# Tuning an antibody Fv against YedF

The target is YedF, a sulfurtransferase-like selenium metabolism protein from Clostridia, or possibly one domain of it.

Target sequence: MNKDYVLLITSPGIGKGEEKLGKKLMTSYLHCLNEGEDLPSHILFLHEGVKLVVEETPVLTLLQSLAAKGVKILACGTCLDYFQIKDQVKVGEIGNMYGTRDILAWAGKVITIG

Starting Fv: VH: QVQLQESGPGLVKPSETLSLTCTVSGFLDRDVSWHWVRQAPGKGLEWLGVIRFNGNTNYNTPFTSRLTISVDTSKNQFSLKLSSVTAADTAVYYCARVNWGNNYHWGQGTLVTVSS VL: EIVLTQSPDFQSVTPKEKVTITCRASQSIDGSLHWYQQKPDQSPKLLIKHDSRLVSGIPSRFSGSGSGTDFTLTINSLEAEDAATYYCQQYGYYPLTFGQGTKLEIK

Folding the sequences together gives this model.
């Protein structure tokens, strides 16, 4: 049974405090996600999470692999402008809050990471 | 490939309601929105409004009292009704489907003339 | 409401020249500007999305730049087929708005 779910990623890492550990956990999670078949319909990036669609880390490669498998990746335009990195986006599309609201409201399940 | 086709009367009398339908090929998706845009002869593009899968709408301010956009998901159609028209409403009316990445797919447009 | 003001309104240009068209927003737009080309009796065609991202299938002579309130569409080496009217559009805030258009003609 195919069930829509959405990942909402608000930070470059999982958990607070230890930044290096949090980033390692994010990489591990996305790696495991790529190995499975139960993929989200969308990954939405907000706040500092938008840095993941820009920075040259293993996460970027994993996101590009997910996109190639049909996962729709959106990064917050306001957030990208705030950090002055919108011209550096390497995966996904730039979204707006109206579209993000609709996706979050209609998803069967939303999992927030960050 | 998404195709959109506007349909409706090309001539509407002043004070009556302009009514158009846009038929969309392809499947409906929750992250898609449907827009109406018009262009008066020799003029620029004017956004009229949007409807989403759940029926939520946003209308351009001058049209909030006259404009109704609706969607019929069973027919893959969305429609426009503009009441109390005048000659100023003469325009080519375009429907457009906007996907999750903000990519626009436009219909061919249909001219509606408001004349007695 | 965000007003988009394009400049110039009209330009007569020679093939192979560089053409620039500007779009100024009445307030800051967060990565939310599109550029369209429209030829007579045709629907608008998206050229540049999100300020600067070239749409697949659009010739590389087209580019977009800018941020905040000031945006530019550039055609680096004009082709005869580029004669058209060009519009900027913001989609960050409702109501969505278009610039008034810039008409390019070939000399």
């Amino acid at each position: 049974m195919n069930k829509d779910y959405v990942l909402l990623i608000t930070s470059p890492g999982i958990g607070k405090g230890e930044e290096k550990l949090g980033k390692k956990l994010m990489t591990s999670y996305l790696h495991c996600l790529n190995e499975g078949e139960d993929l989200p319909s969308h990954i939405l990036f907000l706040h500092e999470g938008v840095k993941l669609v820009v920075e040259e880390t293993p996460v970027l490669t994993l996101l590009q692999s997910l996109a190639a498998k049909g996962v729709k990746i959106l990064a917050c335009g306001t957030c990208l402008d705030y950090f002055q990195i919108k011209d550096q986006v390497k995966v996904g599309e730039i979204g707006n809050m109206y579209g993000t609201r609709d996706i979050l409201a209609w998803a069967g399940k939303v999992i927030t990471i960050g | 490939q998404v195709q959109l086709q506007e349909s409706g009367p090309g001539l509407v009398k002043p004070s009556e309601t302009l009514s158009l339908t846009c038929t969309v090929s392809g499947f409906l998706d929750r992250d898609v929105s449907w827009h109406w845009v018009r262009q008066a002869p020799g003029k620029g593009l004017e956004w009229l409004g949007v409807i989403r899968f759940n029926g939520n709408t946003n209308y351009n301010t001058p049209f909030t009292s006259r404009l109704t956009i609706s969607v019929d998901t069973s027919k893959n159609q969305f429609s426009l009704k503009l009441s109390s028209v005048t000659a100023a409403d003469t325009a080519v009316y375009y429907c457009a489907r906007v996907n999750w990445g903000n990519n626009y797919h436009w219909g061919q447009g249909t001219l509606v003339t408001v004349s007695s | 409401e965000i007003v988009l003001t394009q400049s110039p309104d009209f330009q007569s240009v020679t093939p192979k020249e560089k053409v620039t068209i500007t779009c100024r927003a009445s307030q800051s737009i967060d990565g939310s500007l599109h550029w369209y080309q429209q030829k007579p009796d045709q629907s608008p065609k998206l050229l540049i999305k999100h300020d600067s991202r070239l749409v697949s299938g659009i010739p590389s002579r087209f580019s977009g730049s800018g941020s905040g309130t000031d945006f530019t569409l550039t055609i680096n080496s004009l082709e005869a087929e580029d004669a058209a009217t060009y519009y900027c559009q913001q989609y960050g805030y409702y109501p969505l708005t278009f610039g008034q258009g810039t008409k390019l003609e070939i000399k």

The target site spans strands carrying Lys72, Leu74, Glu93 and Ile94, a loop bearing Asn96, and helices presenting Asp81, Lys86, Tyr98, Asp102 and Trp106.

HC and LC mark the binder's heavy and light chains, numbered sequentially rather than by an antibody scheme. All structures and outcomes are computed predictions, not measurements. Each variant is made from and compared with the template, the best design so far.

## LC Tyr91 to Gly

Q: Does the Fv bind better with LC Tyr91 to Gly?

A: No, it is predicted to bind worse. In the template, this CDR-L3 residue hydrogen-bonds through its backbone to target Asn96. The variant cannot be placed reliably, so its contacts are unknown; glycine may loosen the loop.

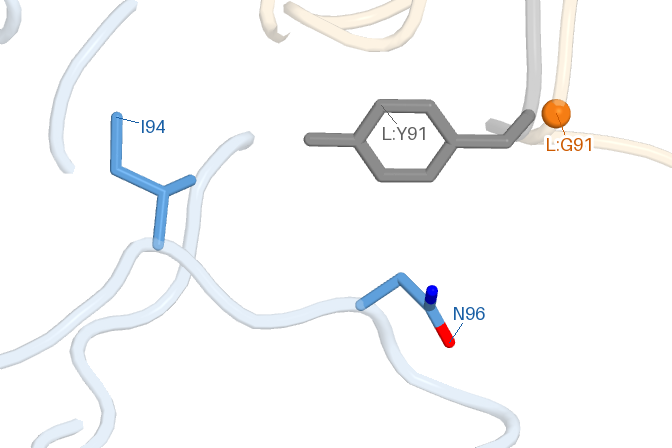
LC Tyr91 (gray) to Gly (orange), with target Ile94 and Asn96 in blue. Dashes in these pictures mark polar contacts in a single prediction; some don't hold up in repeat predictions, and the text doesn't count them.

## LC Ser32 to Asn

Q: Is LC Ser32 to Asn an affinity-maturing change?

A: Yes, predicted affinity rises, and this becomes the template. In CDR-L1, serine has no steady contact, while the longer asparagine grazes target Asn96. LC Ser52 also gains a hydrogen bond to target Asp87, so the benefit may be indirect.

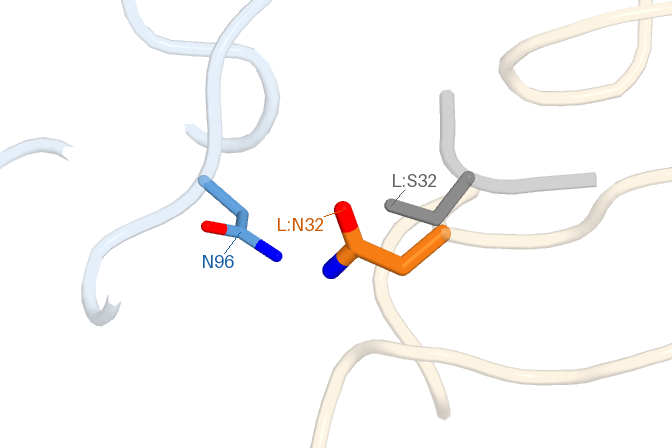
LC Ser32 to Asn, beside target Asn96.

## HC Arg52 to Lys, LC Gly92 to Phe, LC Tyr94 to Arg

Q: Would this variant hurt the binder's grip?

A: No, the modelled grip improves, and all three changes carry forward. In CDR-H2, lysine gives up arginine's packing against target Trp106 but forms a salt bridge with target Asp102. LC Phe92 adds a light touch on target Thr78. LC Arg94 keeps tyrosine's contacts with target Tyr98, though near the target's like-charged Arg101. The salt bridge plausibly helps, but no change is isolated.

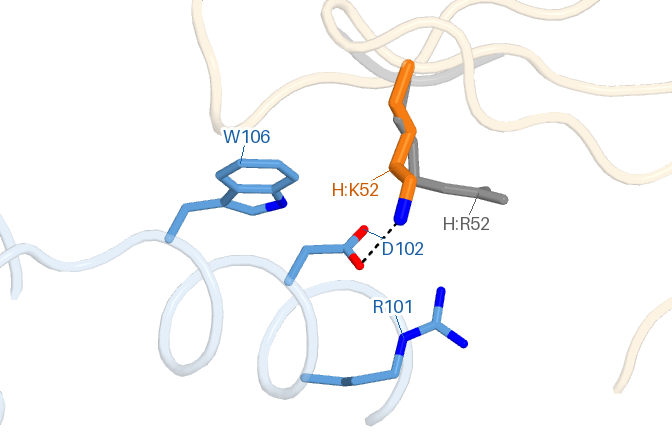
HC Arg52 to Lys, with target Arg101, Asp102 and Trp106.

## LC Asp51 to Gln

Q: Should LC Asp51 to Gln be avoided?

A: Yes, predicted binding drops. This CDR-L2 residue's salt bridge to target Lys86 becomes a hydrogen bond. The charge pair seems worth more than relief from repulsion by target Asp81.

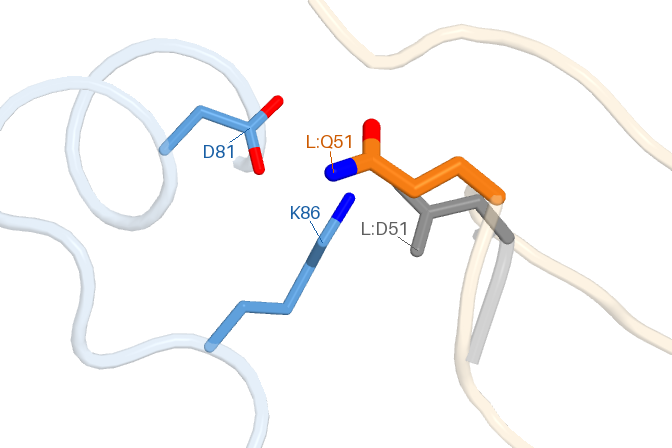
LC Asp51 to Gln, with target Asp81 and Lys86.

## HC Gly101 to Tyr, HC Asn102 to Lys

Q: Does this variant improve binding?

A: No, it is a large predicted regression. In the template's CDR-H3, glycine skims target Leu74, Glu93 and Ile94, and asparagine hydrogen-bonds to target Asn96. No dependable arrangement emerges for the variant, perhaps because the bigger side chains lack room.

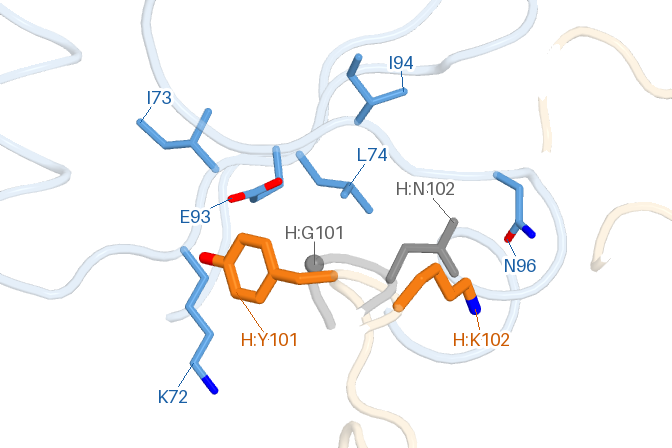
HC Gly101 to Tyr and Asn102 to Lys, near target Leu74, Glu93, Ile94 and Asn96.

## HC Trp34 to Tyr, HC Asn56 to Gly, HC Gly101 to Ala

Q: Do these changes improve, impair or maintain binding?

A: They are predicted to improve it, and all join the template. HC positions 34 and 56 make no lasting contact before or after. Alanine turns glycine's glancing contact into packing against target Glu93. Its methyl may fill a small gap, although the other changes could contribute indirectly.

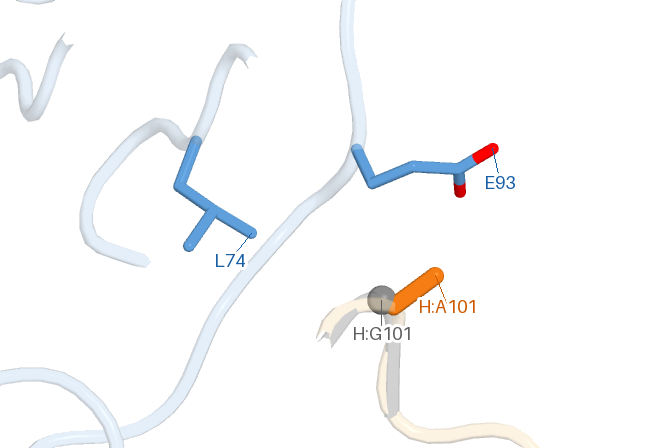
HC Gly101 to Ala, with target Leu74 and Glu93.

## LC Lys49 to Pro

Q: Does the Fv bind better with LC Lys49 to Pro?

A: No, computed binding is worse. This framework lysine forms a salt bridge with target Glu93, whereas proline has no stable contact. Losing that charge partner is the likely cost.

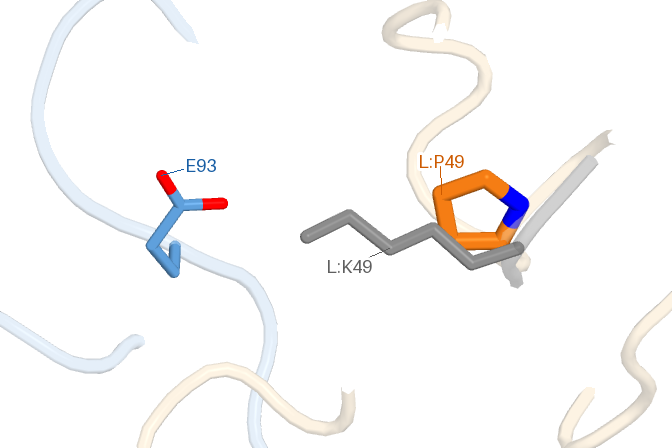
LC Lys49 to Pro, beside target Glu93.

## HC Lys52 to Ser, LC Asp51 to Gly, LC Arg94 to Gly

Q: Would these changes mature affinity?

A: No, predicted affinity erodes sharply. HC Ser52 loses the salt bridge to target Asp102 and the packing against target Trp106. LC Gly51 loses the bridge to target Lys86, and LC Gly94 retains only a backbone hydrogen bond to target Tyr98. These residues are probably too short.

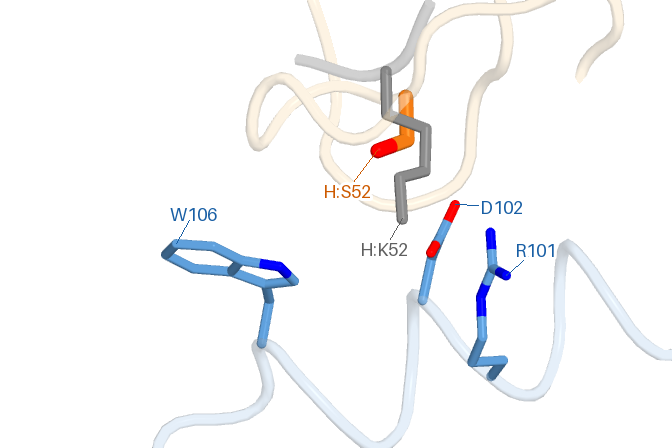
HC Lys52 to Ser, with target Arg101, Asp102 and Trp106.

## LC Gly31 to His, LC His50 to Ile, LC Ser52 to Glu

Q: Would this variant hurt the grip on YedF?

A: Yes, modelled binding weakens greatly. LC His31 hydrogen-bonds to target Asp81 and Lys86, which glycine only brushes. LC Ile50 still rests against target Ile94, and LC Glu52 meets target Lys86 more closely than serine. LC Asp30 loses its packing against target Thr78, but the contacts do not explain so large a drop.

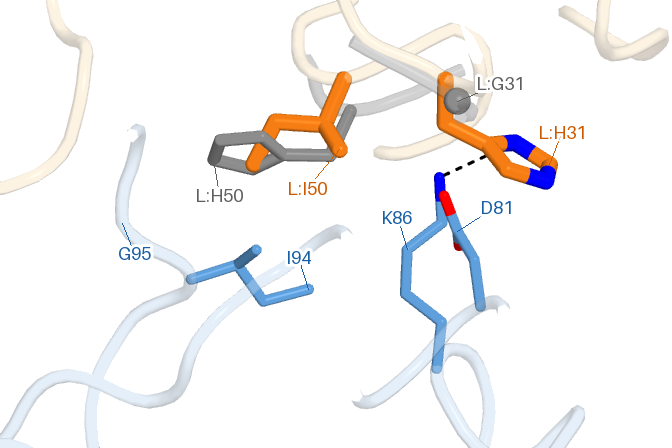
LC Gly31 to His and His50 to Ile, near target Asp81, Lys86 and Ile94.

## HC Tyr34 to Trp, HC Ala101 to Gly, LC Tyr93 to Gly

Q: Should this combination be avoided?

A: Yes, predicted binding falls steeply. HC Gly101 gives up alanine's packing against target Glu93. HC position 34 still lacks a steady contact, and LC position 93 still grazes target Tyr98. Two new glycines may also slacken their loops.

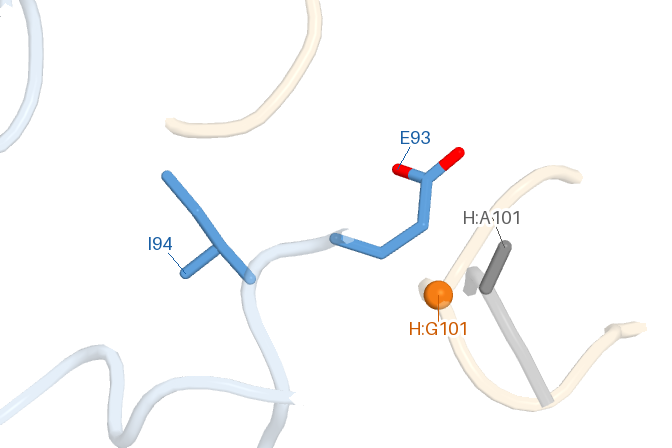
HC Ala101 to Gly, with target Glu93 and Ile94.

## LC Asp51 to Glu, LC Arg94 to Ser

Q: Is this variant an improvement?

A: No, computed binding regresses badly. Glutamate preserves the salt bridge to target Lys86. Serine keeps the backbone bond to target Tyr98 but loses the packing, and LC Asp30 stops packing against target Thr78. Either the lost packing or the longer acid could be responsible.

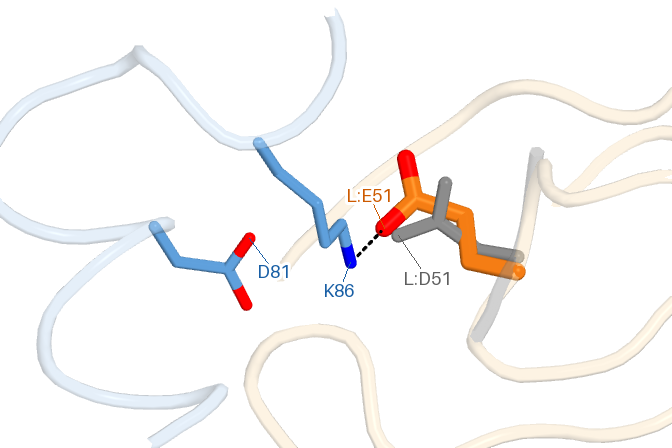
LC Asp51 to Glu, with target Asp81 and Lys86.

## HC Asn54 to Ser, HC Ala101 to Gly, LC Arg53 to Gln

Q: Does this set improve, impair or maintain binding?

A: It is expected to impair it. Each smaller residue surrenders packing: HC Ser54 with target Trp106, HC Gly101 with target Glu93, and LC Gln53 with target Ile94. HC Arg30 also loses its salt bridge to target Asp4. The cost may be shared.

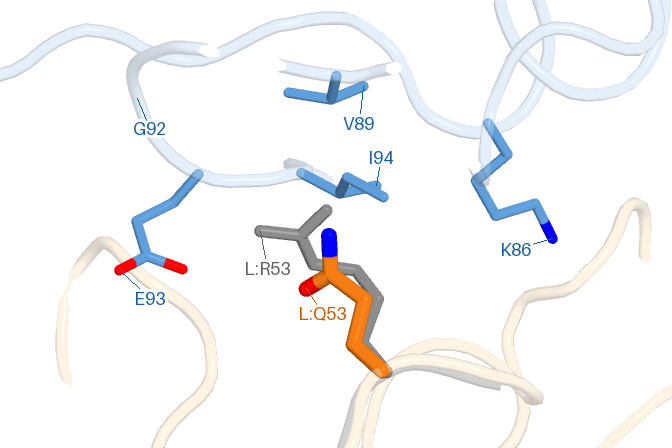
LC Arg53 to Gln, near target Gly92, Glu93 and Ile94.

## HC Trp100 to His

Q: Does the Fv bind better with HC Trp100 to His?

A: No, it is predicted to bind far worse. This CDR-H3 tryptophan lies across target Lys72, Leu74 and Glu93, while histidine covers only the first two. The strand surface apparently needs the broader, more hydrophobic ring.

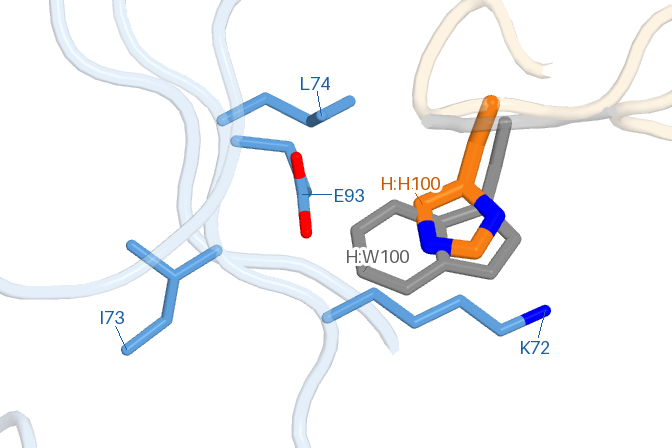
HC Trp100 to His, with target Lys72, Leu74 and Glu93.

## LC Arg53 to Glu, LC Tyr91 to Ile, LC Arg94 to Tyr

Q: Are these changes affinity-maturing?

A: No, modelled affinity declines. LC Glu53 trades packing against target Ile94 for a place near the target's negative Glu93. LC Ile91 and Tyr94 still pack against target Asn96 and Tyr98 respectively, but HC Lys52 loses its bridge to target Asp102. Poorer charge matching is a plausible cause.

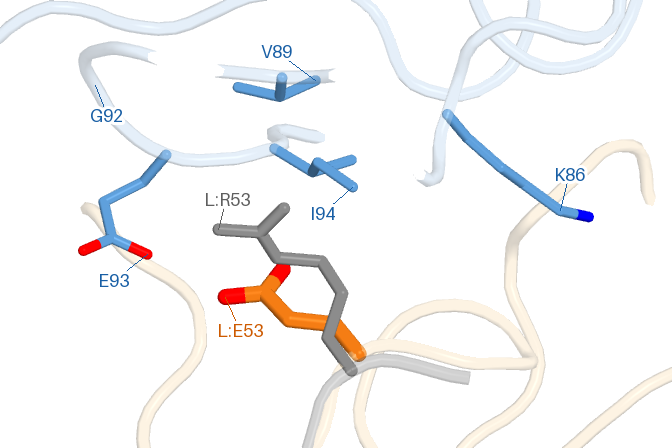
LC Arg53 to Glu, near target Gly92, Glu93 and Ile94.

## HC Ala101 to Gly, HC Asn102 to Asp

Q: Would this pair hurt the binder's grip?

A: Yes, predicted binding weakens. Aspartate keeps asparagine's hydrogen bond to target Asn96, while glycine again loses the packing against target Glu93. That points toward the missing methyl, without excluding the new charge.

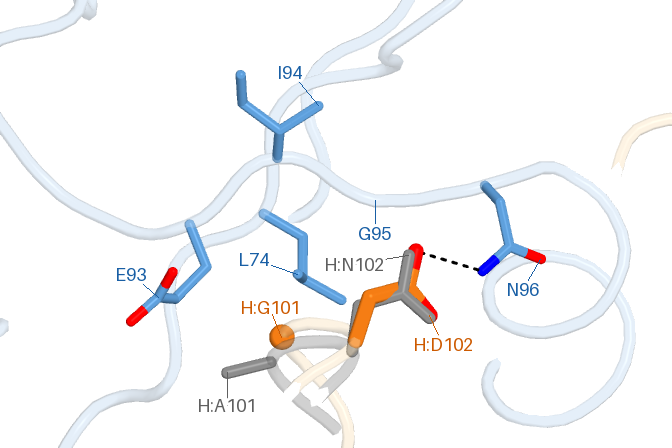
HC Ala101 to Gly and Asn102 to Asp, near target Glu93 and Asn96.

## HC Asn58 to Glu, HC Asn102 to Asp

Q: Should this pair be avoided?

A: No, it boosts predicted binding, and both changes are kept. HC Asp102 preserves the bond to target Asn96. In CDR-H2, HC Glu58 just reaches target Tyr98 and Arg101, where asparagine has no steady contact. Its charge may offset the positive cluster of target Arg101, HC Lys52 and LC Arg94, though neither change is tested alone.

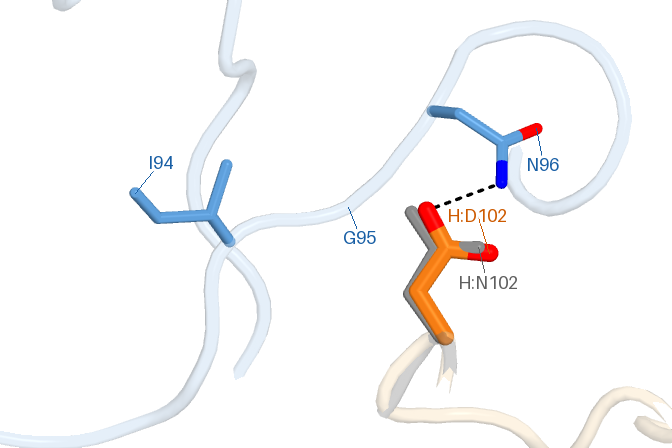
HC Asn102 to Asp, with target Ile94, Gly95 and Asn96.

## The resulting design

This last template is the best overall, predicted to bind far better than the start, with a confidently modelled interface. Its new residues are HC Tyr34, Lys52, Gly56, Glu58, Ala101 and Asp102, and LC Asn32, Phe92 and Arg94.

Final Fv: VH: QVQLQESGPGLVKPSETLSLTCTVSGFLDRDVSYHWVRQAPGKGLEWLGVIKFNGGTEYNTPFTSRLTISVDTSKNQFSLKLSSVTAADTAVYYCARVNWADNYHWGQGTLVTVSS VL: EIVLTQSPDFQSVTPKEKVTITCRASQSIDGNLHWYQQKPDQSPKLLIKHDSRLVSGIPSRFSGSGSGTDFTLTINSLEAEDAATYYCQQYFYRPLTFGQGTKLEIK

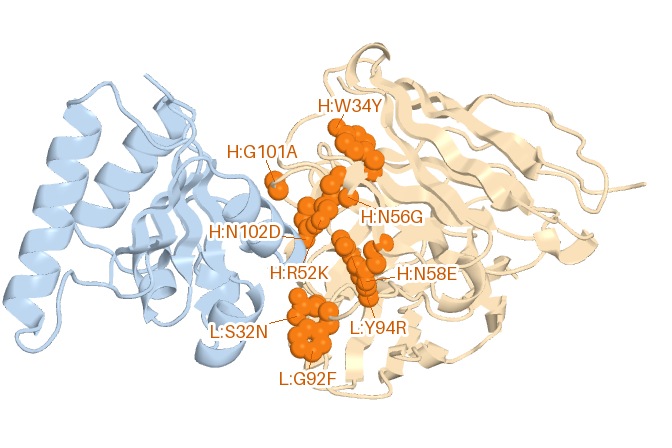
The final complex, with the target pale blue, the binder pale orange and changed side chains as orange spheres.

## What YedF wants from a binder

On the target's strands, the predictions favor a broad aromatic at HC 100 beside a small alanine at HC 101. Asparagine or aspartate at HC 102 supplies a hydrogen bond to target Asn96.

Around this patch, they favor complementary charges: HC Arg30 with target Asp4, HC Asp31 with target Lys72, HC Lys52 with target Asp102, LC Lys49 with target Glu93, and LC Asp51 with target Lys86. They also favor a side chain at LC 94 long enough to lie against target Tyr98, and asparagine at LC 32, which ends up hydrogen-bonded to target Thr78.

They argue against breaking salt bridges, trimming packed side chains and putting glycine at LC 91. Less certainly, they disfavor bulk at HC 101 and 102 and an acid at LC 53.